# Nanobody variants against a DUF2187 domain-containing protein

Target sequence: MPKLKVGDMVEIQDRAGAEQYTTEGQHCLVIETGTVFMNGDGQFLQTLRLQDPCGDEFFILSRQVKLIKNGGMNK

Starting nanobody, numbered sequentially along the chain: QVQLQESGGGLVMTGGSLRLSCAVSGRTRSIFFAAWFRQAPGKEREFVSGMLVQQEIGYSADSVKDRFTISRDKTKNTVYLQMNSLKPEDTAVYYCAARTRAIDSLLLDPEEYDYWGQGTQVTVSS

Here is the predicted structure of the unmutated complex.
């Protein structure tokens, strides 16, 4: 499955942790991506900063969204 | 800008408990990950516990994970470190730190954090 990248459009599937900022079904732009180790034992969390249509930003995990539009190669 | 201020340190007997607080002010919405580090005399600053602030997913270093728990209160913009079953080896200055970028990082590394508090002393006596 392709990794999410900056420029992708995603749909929120699970807003847990971001309840103040978004709702399920909302379309958002990926503006930052990362992978973090939480405990040093090799567990990875894939993380995103998203921007909603109003320009507001919030953090979410990649497993909480689905890709709806690829951002293209040359962005 | 983000400002961090620790409190709750002090002197406690072995086996005792303390709760450290980190008051967060400024652009608090920009914080991706918050962590506690500690530095004992003659030692390097080491990771103690941290969390993805918005998802409230926390983790503590193996050496303390049965005794220390990170948490937060969204309404107070405060991050806590609950320290139980304290040992003399836990004696250190404890620092609160924040990272605002979600880009790949080694969150155990102090150099990955953008903002730091001034520290609070915890002393555990026999």
């Amino acid at each position: 499955m392709p990794k999410l990248k900056v420029g992708d459009m995603v749909e929120i599937q699970d807003r847990a942790g971001a309840e103040q900022y978004t709702t399920e079904g909302q379309h958002c732009l990926v503006i930052e991506t990362g992978t973090v180790f939480m405990n040093g034992d090799g567990q990875f969390l894939q993380t995103l900063r998203l921007q909603d249509p109003c320009g507001d930003e919030f953090f979410i995990l990649s497993r909480q969204v689905k890709l709806i539009k690829n951002g293209g190669m040359n962005k | 800008q983000v400002q961090l201020q620790e409190s709750g340190g002090g002197l406690v007997m072995t086996g005792g408990s303390l709760r450290l607080s980190c008051a967060v002010s400024g652009r608090t919405r920009s914080i991706f990950f918050a962590a506690w580090f500690r530095q004992a005399p003659g030692k390097e600053r080491e990771f103690v516990s941290g969390m993805l602030v918005q998802q409230e997913i926390g983790y503590s270093a193996d050496s303390v994970k049965d005794r220390f728990t990170i948490s937060r209160d969204k309404t107070k913009n405060t991050v806590y470190l609950q320290m139980n079953s304290l040992k003399p080896e836990d004696t250190a200055v404890y620092y609160c730190a924040a990272r605002t970028r979600a880009i790949d990082s080694l969150l155990l590394d102090p150099e990955e954090y953008d903002y730091w508090g001034q520290g609070t002393q915890v002393t555990v006596s026999s």

All structures and binding outcomes described here come from computation, and none has been measured.

## CDR1 and the surrounding loops

Replacing I with F at position 31 of the nanobody is predicted to weaken binding. In the starting design, this CDR1 residue only grazes target F59. The larger aromatic ring may be hard to accommodate, but the variant cannot be placed reliably on the target, so the cause is uncertain.

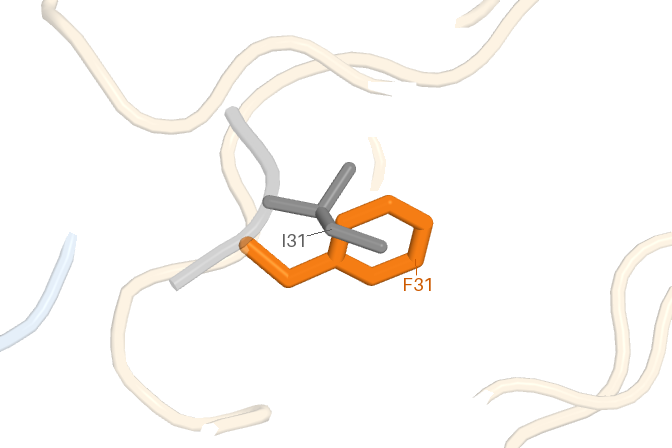
I to F at position 31, with no target residue near enough to draw; close-ups show old side chains in gray, new ones in orange and target residues in blue. Only one of the repeated predictions is pictured each time, with dashes for its possible hydrogen bonds; the description keeps to bonds found in a majority of the models.

Combining F to I at position 32, Y to K at 59 and D to Y at 104 is predicted to be very harmful. Originally, nanobody F32 rests against target V36, T47 and F59, nanobody Y59 lies on target M38 and N39, and D104 hydrogen-bonds to the backbone of target T35. All three CDRs change at once and no dependable binding arrangement emerges, so no single replacement can be blamed.

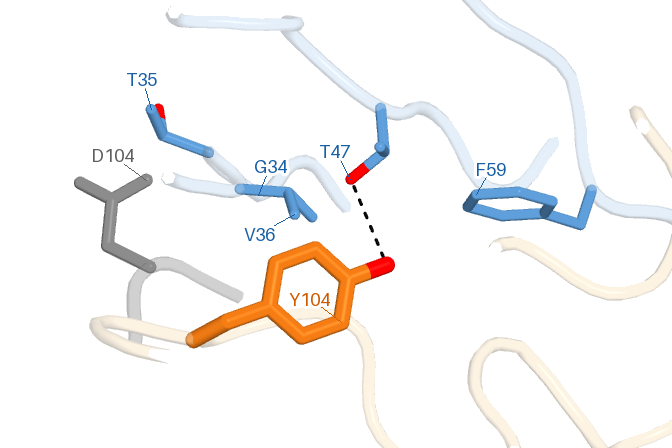
D to Y at position 104, with target G34, T35, V36, T47 and F59.

With F to G at position 32, F to L at 33 and R to K at 101, the modelled interaction gets weaker. Glycine removes the ring that covers target V36, T47 and F59. Nanobody F33 had touched target M38, and R101 had formed a salt bridge with target E32. Lysine keeps the charge, but the variant's position is too uncertain to tell whether the bridge survives.

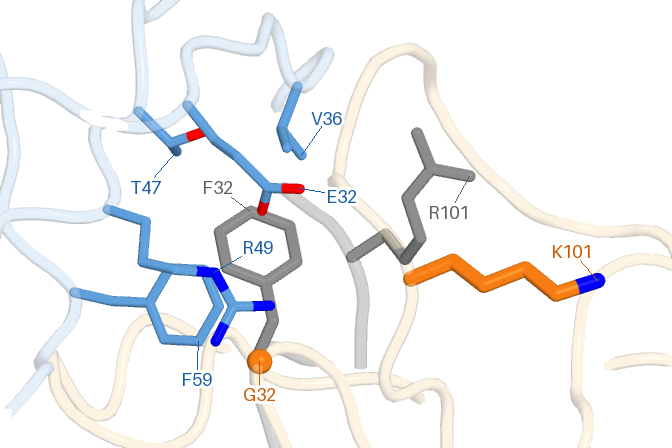
F to G at position 32 and R to K at 101, with target E32, V36, T47, R49 and F59.

## CDR3 and the target strand from E32 to F37

S to F at position 105 is predicted to strengthen binding. The CDR3 serine hardly reaches target T35, whereas phenylalanine settles against target V36. Nanobody L107 and L108 also gain contact with target M38 and N39, respectively, while Y59 and D104 of the nanobody lose some packing. Added nonpolar contact plausibly explains the gain, and this variant becomes the best design so far.

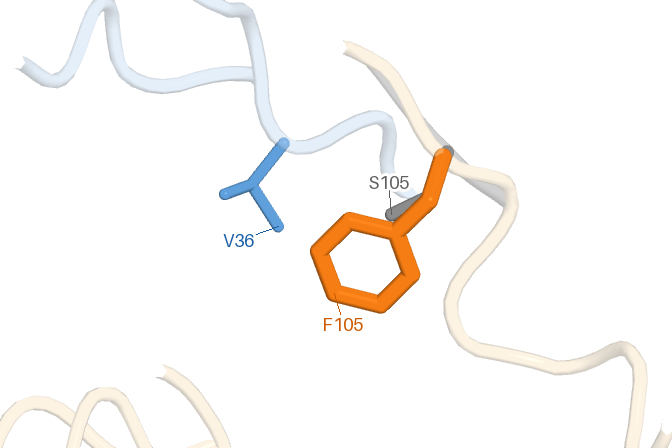
S to F at position 105, beside target V36.

The modelled interface deteriorates sharply with R to N at position 29, T to V at 100 and D to H at 104. In the best design so far, nanobody R29 contacts target Y21 and hydrogen-bonds to the backbone of target E57. The T100 backbone binds target R49, and D104 touches target F37 while bonding to the T35 backbone. Disturbing these polar links could be costly, but the variant gives no trustworthy structure to check.

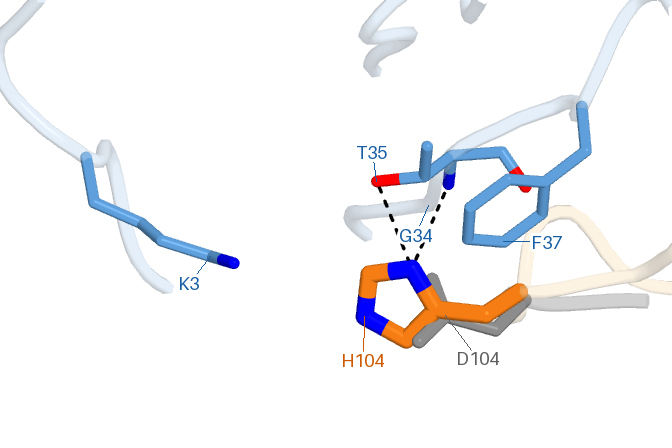
D to H at position 104, with target K3, G34, T35 and F37.

A variant with F to L at both positions 32 and 33, plus L to F at 107, is predicted to be harmful. Nanobody L32 still meets target T47 and F59 but no longer V36, and position 33 loses its faint contact with that same valine. Nanobody F107 keeps target M38 but gives up F37, and Q55 loses its hydrogen bond to the target F59 backbone. Side chains that remain hydrophobic can evidently still fit less well.

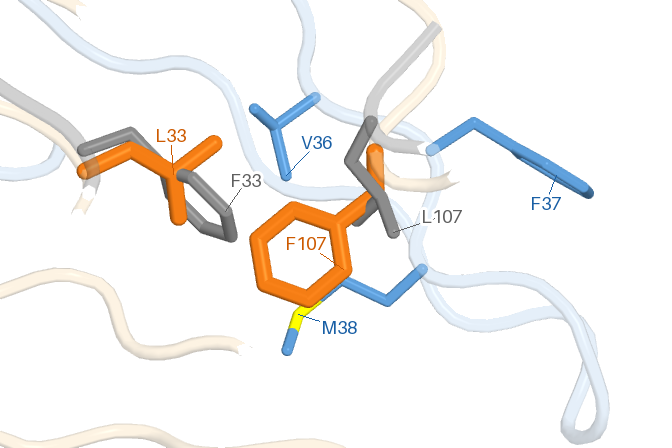
L to F at position 107 and F to L at 33, with target V36, F37 and M38.

I to L at position 103, D to G at 104 and F to S at 105 are together predicted to weaken binding greatly. Nanobody I103 had only brushed target E32, T33 and G34. The other replacements remove the aspartate that bonds to target T35 and the helpful ring on target V36. Those losses are likely contributors, although the variant's placement remains unresolved.

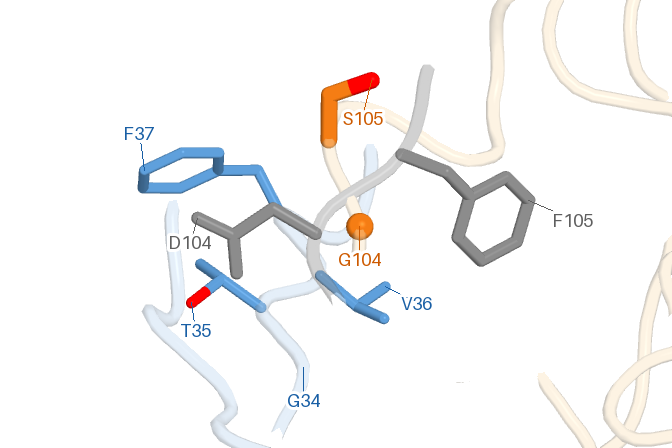
D to G at position 104 and F to S at 105, with target G34, T35, V36 and F37.

The modelled interaction also gets much weaker with F to N at position 32, T to G at 100 and F to Y at 105. The small, polar N32 retains only target F59, leaving V36 and T47. Nanobody G100 preserves the bond to target R49, which needs only the backbone. Y105 trades contact with target V36 for a backbone hydrogen bond to T35. New contacts appear elsewhere, but nanobody Q54 and D104 lose their bonds to the target backbone.

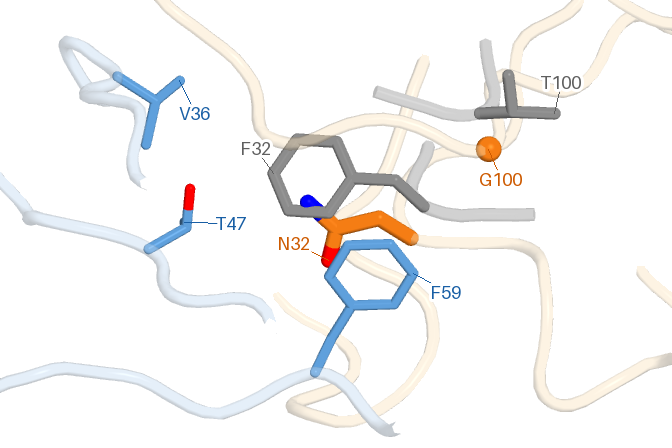
F to N at position 32 and T to G at 100, with target V36, T47 and F59.

On its own, F to G at position 105 is predicted to be harmful. Glycine makes no lasting contact in place of the ring on target V36, and nanobody L107 and L108 lose target M38 and N39. The contacts gained with phenylalanine thus disappear with it, supporting its role in this version of the loop.

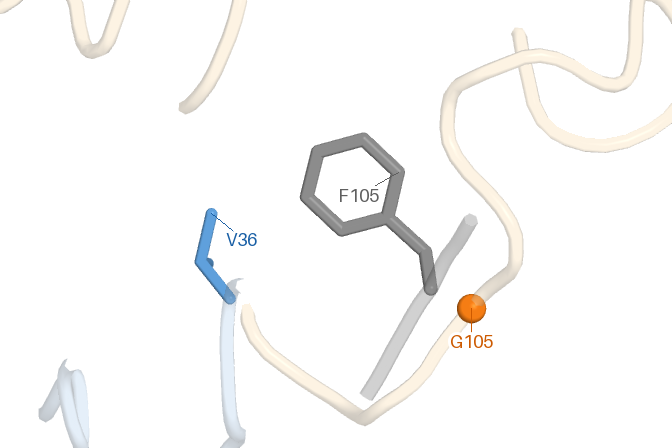
F to G at position 105, beside target V36.

## CDR2 and CDR3 on either side of target F59

Q to L at position 55 is predicted to weaken binding substantially. The CDR2 glutamine hydrogen-bonds to the backbone of target F59 and touches L61. Leucine contacts target G17, I60 and L61, but its side chain cannot form that bond. In this setting, the lost bond may outweigh the extra packing and the contacts gained by nanobody I57, I103 and D104.

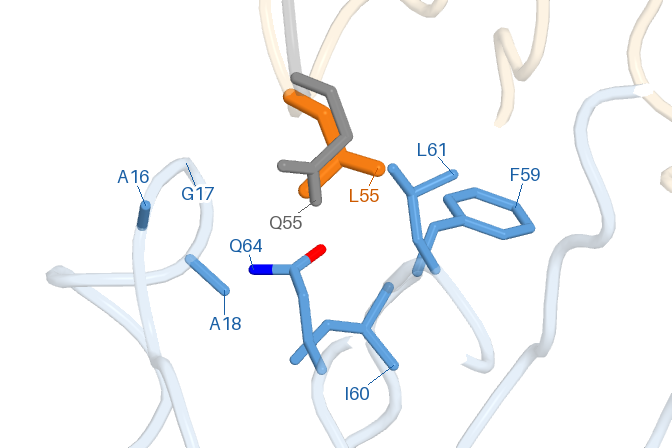
Q to L at position 55, with target A16, G17, A18, F59, I60, L61 and Q64.

I to L at position 103 is predicted to be harmless, leaving binding about the same. Isoleucine skims target E32, T33 and G34, while leucine sits more firmly against E32. The similar side chains appear interchangeable here, and the best design so far still carries only F105.

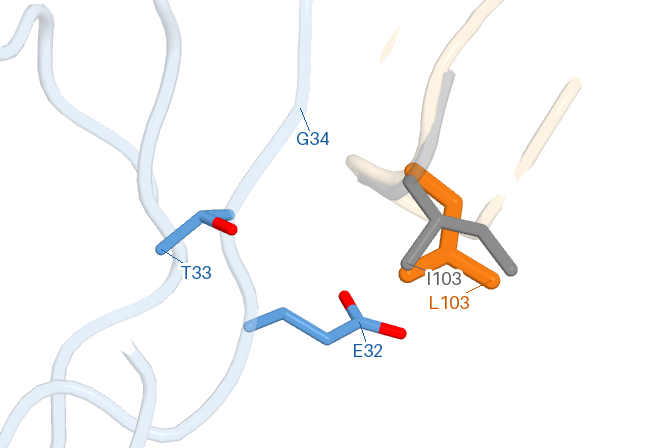
I to L at position 103, with target E32, T33 and G34.

With I to V at position 31, A to P at 102 and F to G at 105, the modelled interface improves. Nanobody V31 remains marginal to target F59. Proline, which has no backbone NH, gives up alanine's hydrogen bonds to target E32 and G34 but nestles against E32, T33 and F59. Nanobody G105 now pairs backbone to backbone with target T35 and F37, and R101 regains its salt bridge to target E32.

Since G105 alone was unfavorable, its effect appears to depend on the accompanying replacements. Proline may shape CDR3 to lie along the target strand, although no variant isolates it. All three replacements are carried forward.

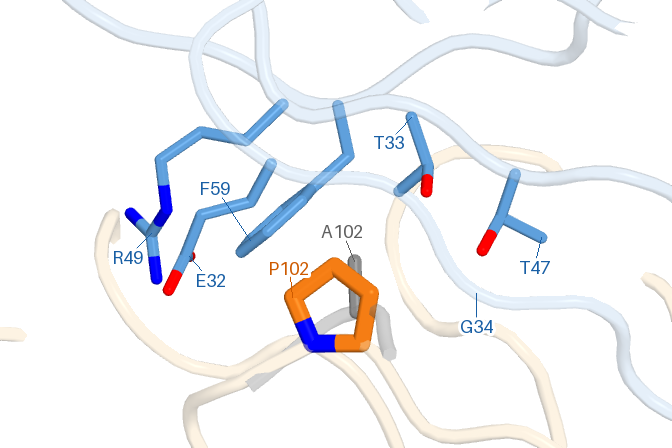
A to P at position 102, with target E32, T33, G34, T47, R49 and F59.

G to P at position 58, I to L at 103 and D to E at 109 make the modelled interaction much weaker. Nanobody position 58, previously just touching target M38, gains a backbone bond to G40. Position 103 keeps the backbone bond it now makes with target T35, and position 109 has no stable contact either way. However, nanobody F32 loses target V36, P102 loses target F59, and R29 loses its bond to target E57. Nanobody R101 also approaches target R49, where like charges may repel.

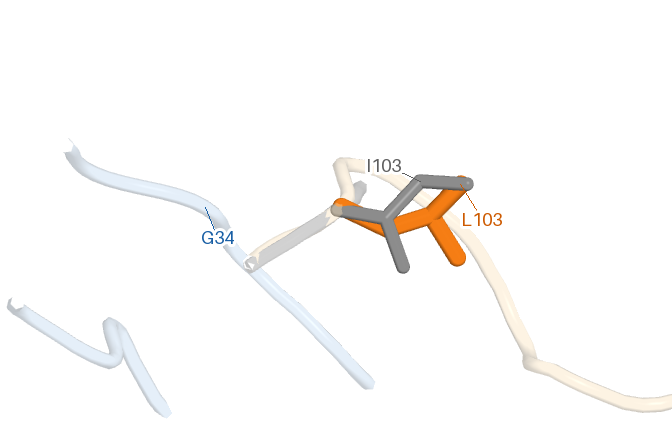
I to L at position 103, beside target G34.

A large loss of binding is predicted for Q to L at position 55, I to L at 103 and D to E at 109. Nanobody L55 again gives up the bond to target F59 while contacting G17, I60 and L61. The direct contacts of positions 103 and 109 do not change, but nanobody I57 loses target L45 and L107 loses target V36. Weaker packing may compound the missing hydrogen bond.

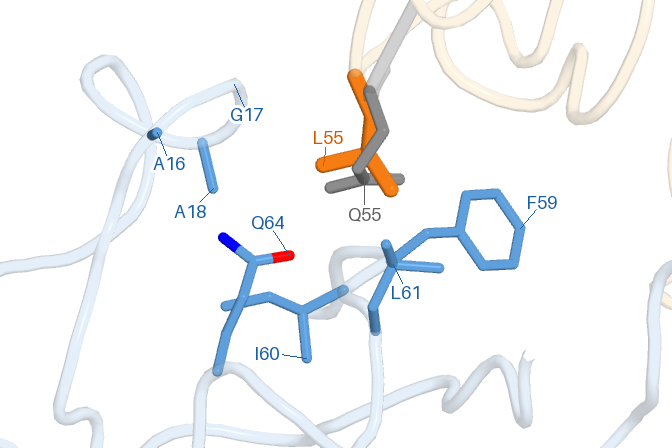
Q to L at position 55, with target A16, G17, A18, F59, I60, L61 and Q64.

The combination of F to A at position 33, Q to L at 55 and I to L at 103 is predicted to be helpful. Neither residue at position 33 holds a persistent target contact. L55 makes the same trade as before, but nanobody Q54 now gains a hydrogen bond to the target G17 backbone. L103 adds contact with target V36, and nanobody L52 shifts from target T47 to V36 and M38. Nanobody F32 loses target V36, and R29 loses its bond to target E57.

This variant differs from the preceding one only in having A33 and retaining D109. Removing the bulky ring may let CDR2 settle differently, but the comparison cannot separate those two positions. It becomes the best design so far.

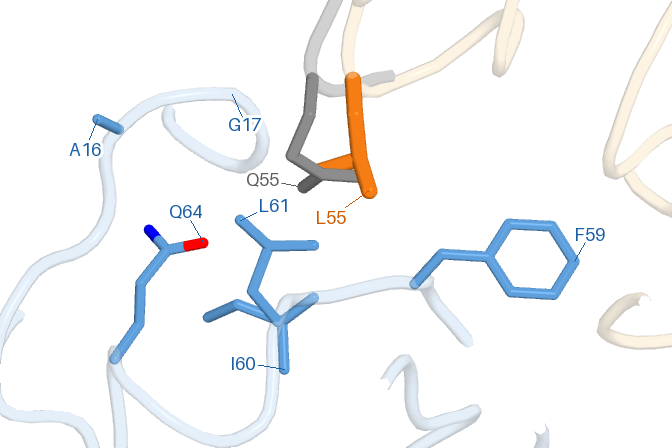
Q to L at position 55, with target A16, G17, F59, I60, L61 and Q64.

With L to Q at position 55, L to I at 103 and G to S at 105, the modelled interface deteriorates markedly. Nanobody Q55 recovers its bond to target F59, and S105 keeps the backbone pairing with target T35 and F37. Yet I103 loses both its T35 bond and its V36 contact on the target, Q54 loses its bond to target G17, and L52 leaves target M38. Restoring one hydrogen bond does not appear to offset the wider losses.

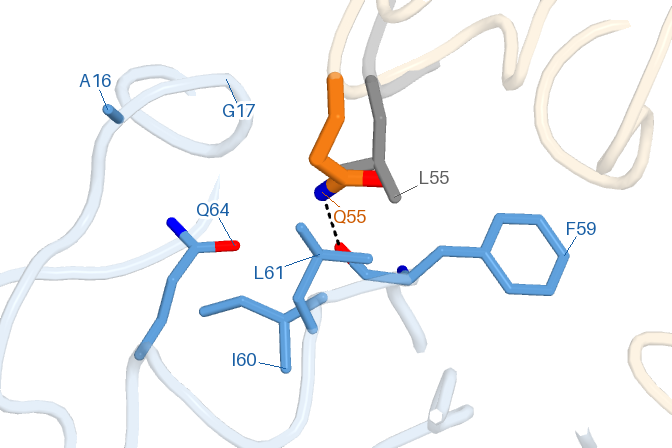
L to Q at position 55, with target A16, G17, F59, I60, L61 and Q64.

## The interface as a whole

The best design overall carries V31, A33, L55, P102, L103 and G105. It is predicted to bind far more strongly than the starting nanobody, and its interface is modelled with confidence.

Its sequence is: QVQLQESGGGLVMTGGSLRLSCAVSGRTRSVFAAAWFRQAPGKEREFVSGMLVQLEIGYSADSVKDRFTISRDKTKNTVYLQMNSLKPEDTAVYYCAARTRPLDGLLLDPEEYDYWGQGTQVTVSS

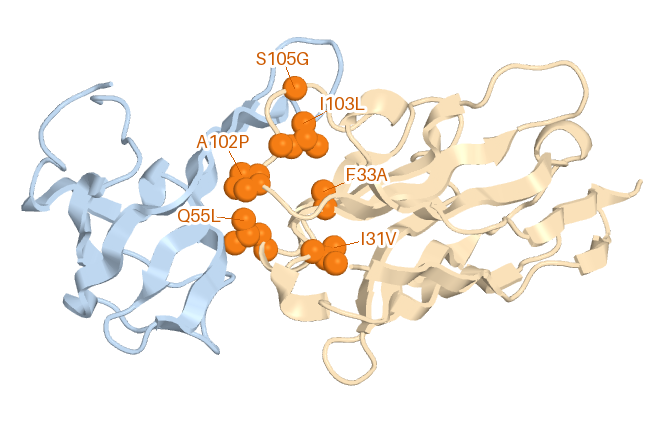
The final complex, with the target in pale blue, the nanobody in pale orange and side chains that differ from the start as orange spheres.

The predictions favor a CDR3 that runs along the target strand from E32 to F37. Nanobody L103, G105 and L107 pair with the backbone of target T35 and F37, supported by a hydrogen bond from D104. Positively charged R101 meets target E32, and the T100 backbone binds target R49. Position 105 favors phenylalanine in the starting loop, whereas glycine works alongside V31 and P102.

Around this strand, the models favor mostly nonpolar side chains. Nanobody F32 and P102 cover target F59, L52 and L107 cover target V36 and M38, L106 meets target F37, and nanobody Y59 lies on target M38 and N39. Nanobody L55 and I57 contact target L61, while polar Q54 bonds to the backbone of target G17 and F59.

The predictions argue against phenylalanine at nanobody position 31, and against leucine at 55 without the accompanying A33 and L103. They also favor keeping F32, D104 and D109, since every variant replacing one of them is predicted to bind more weakly, although each of those variants carries other replacements too.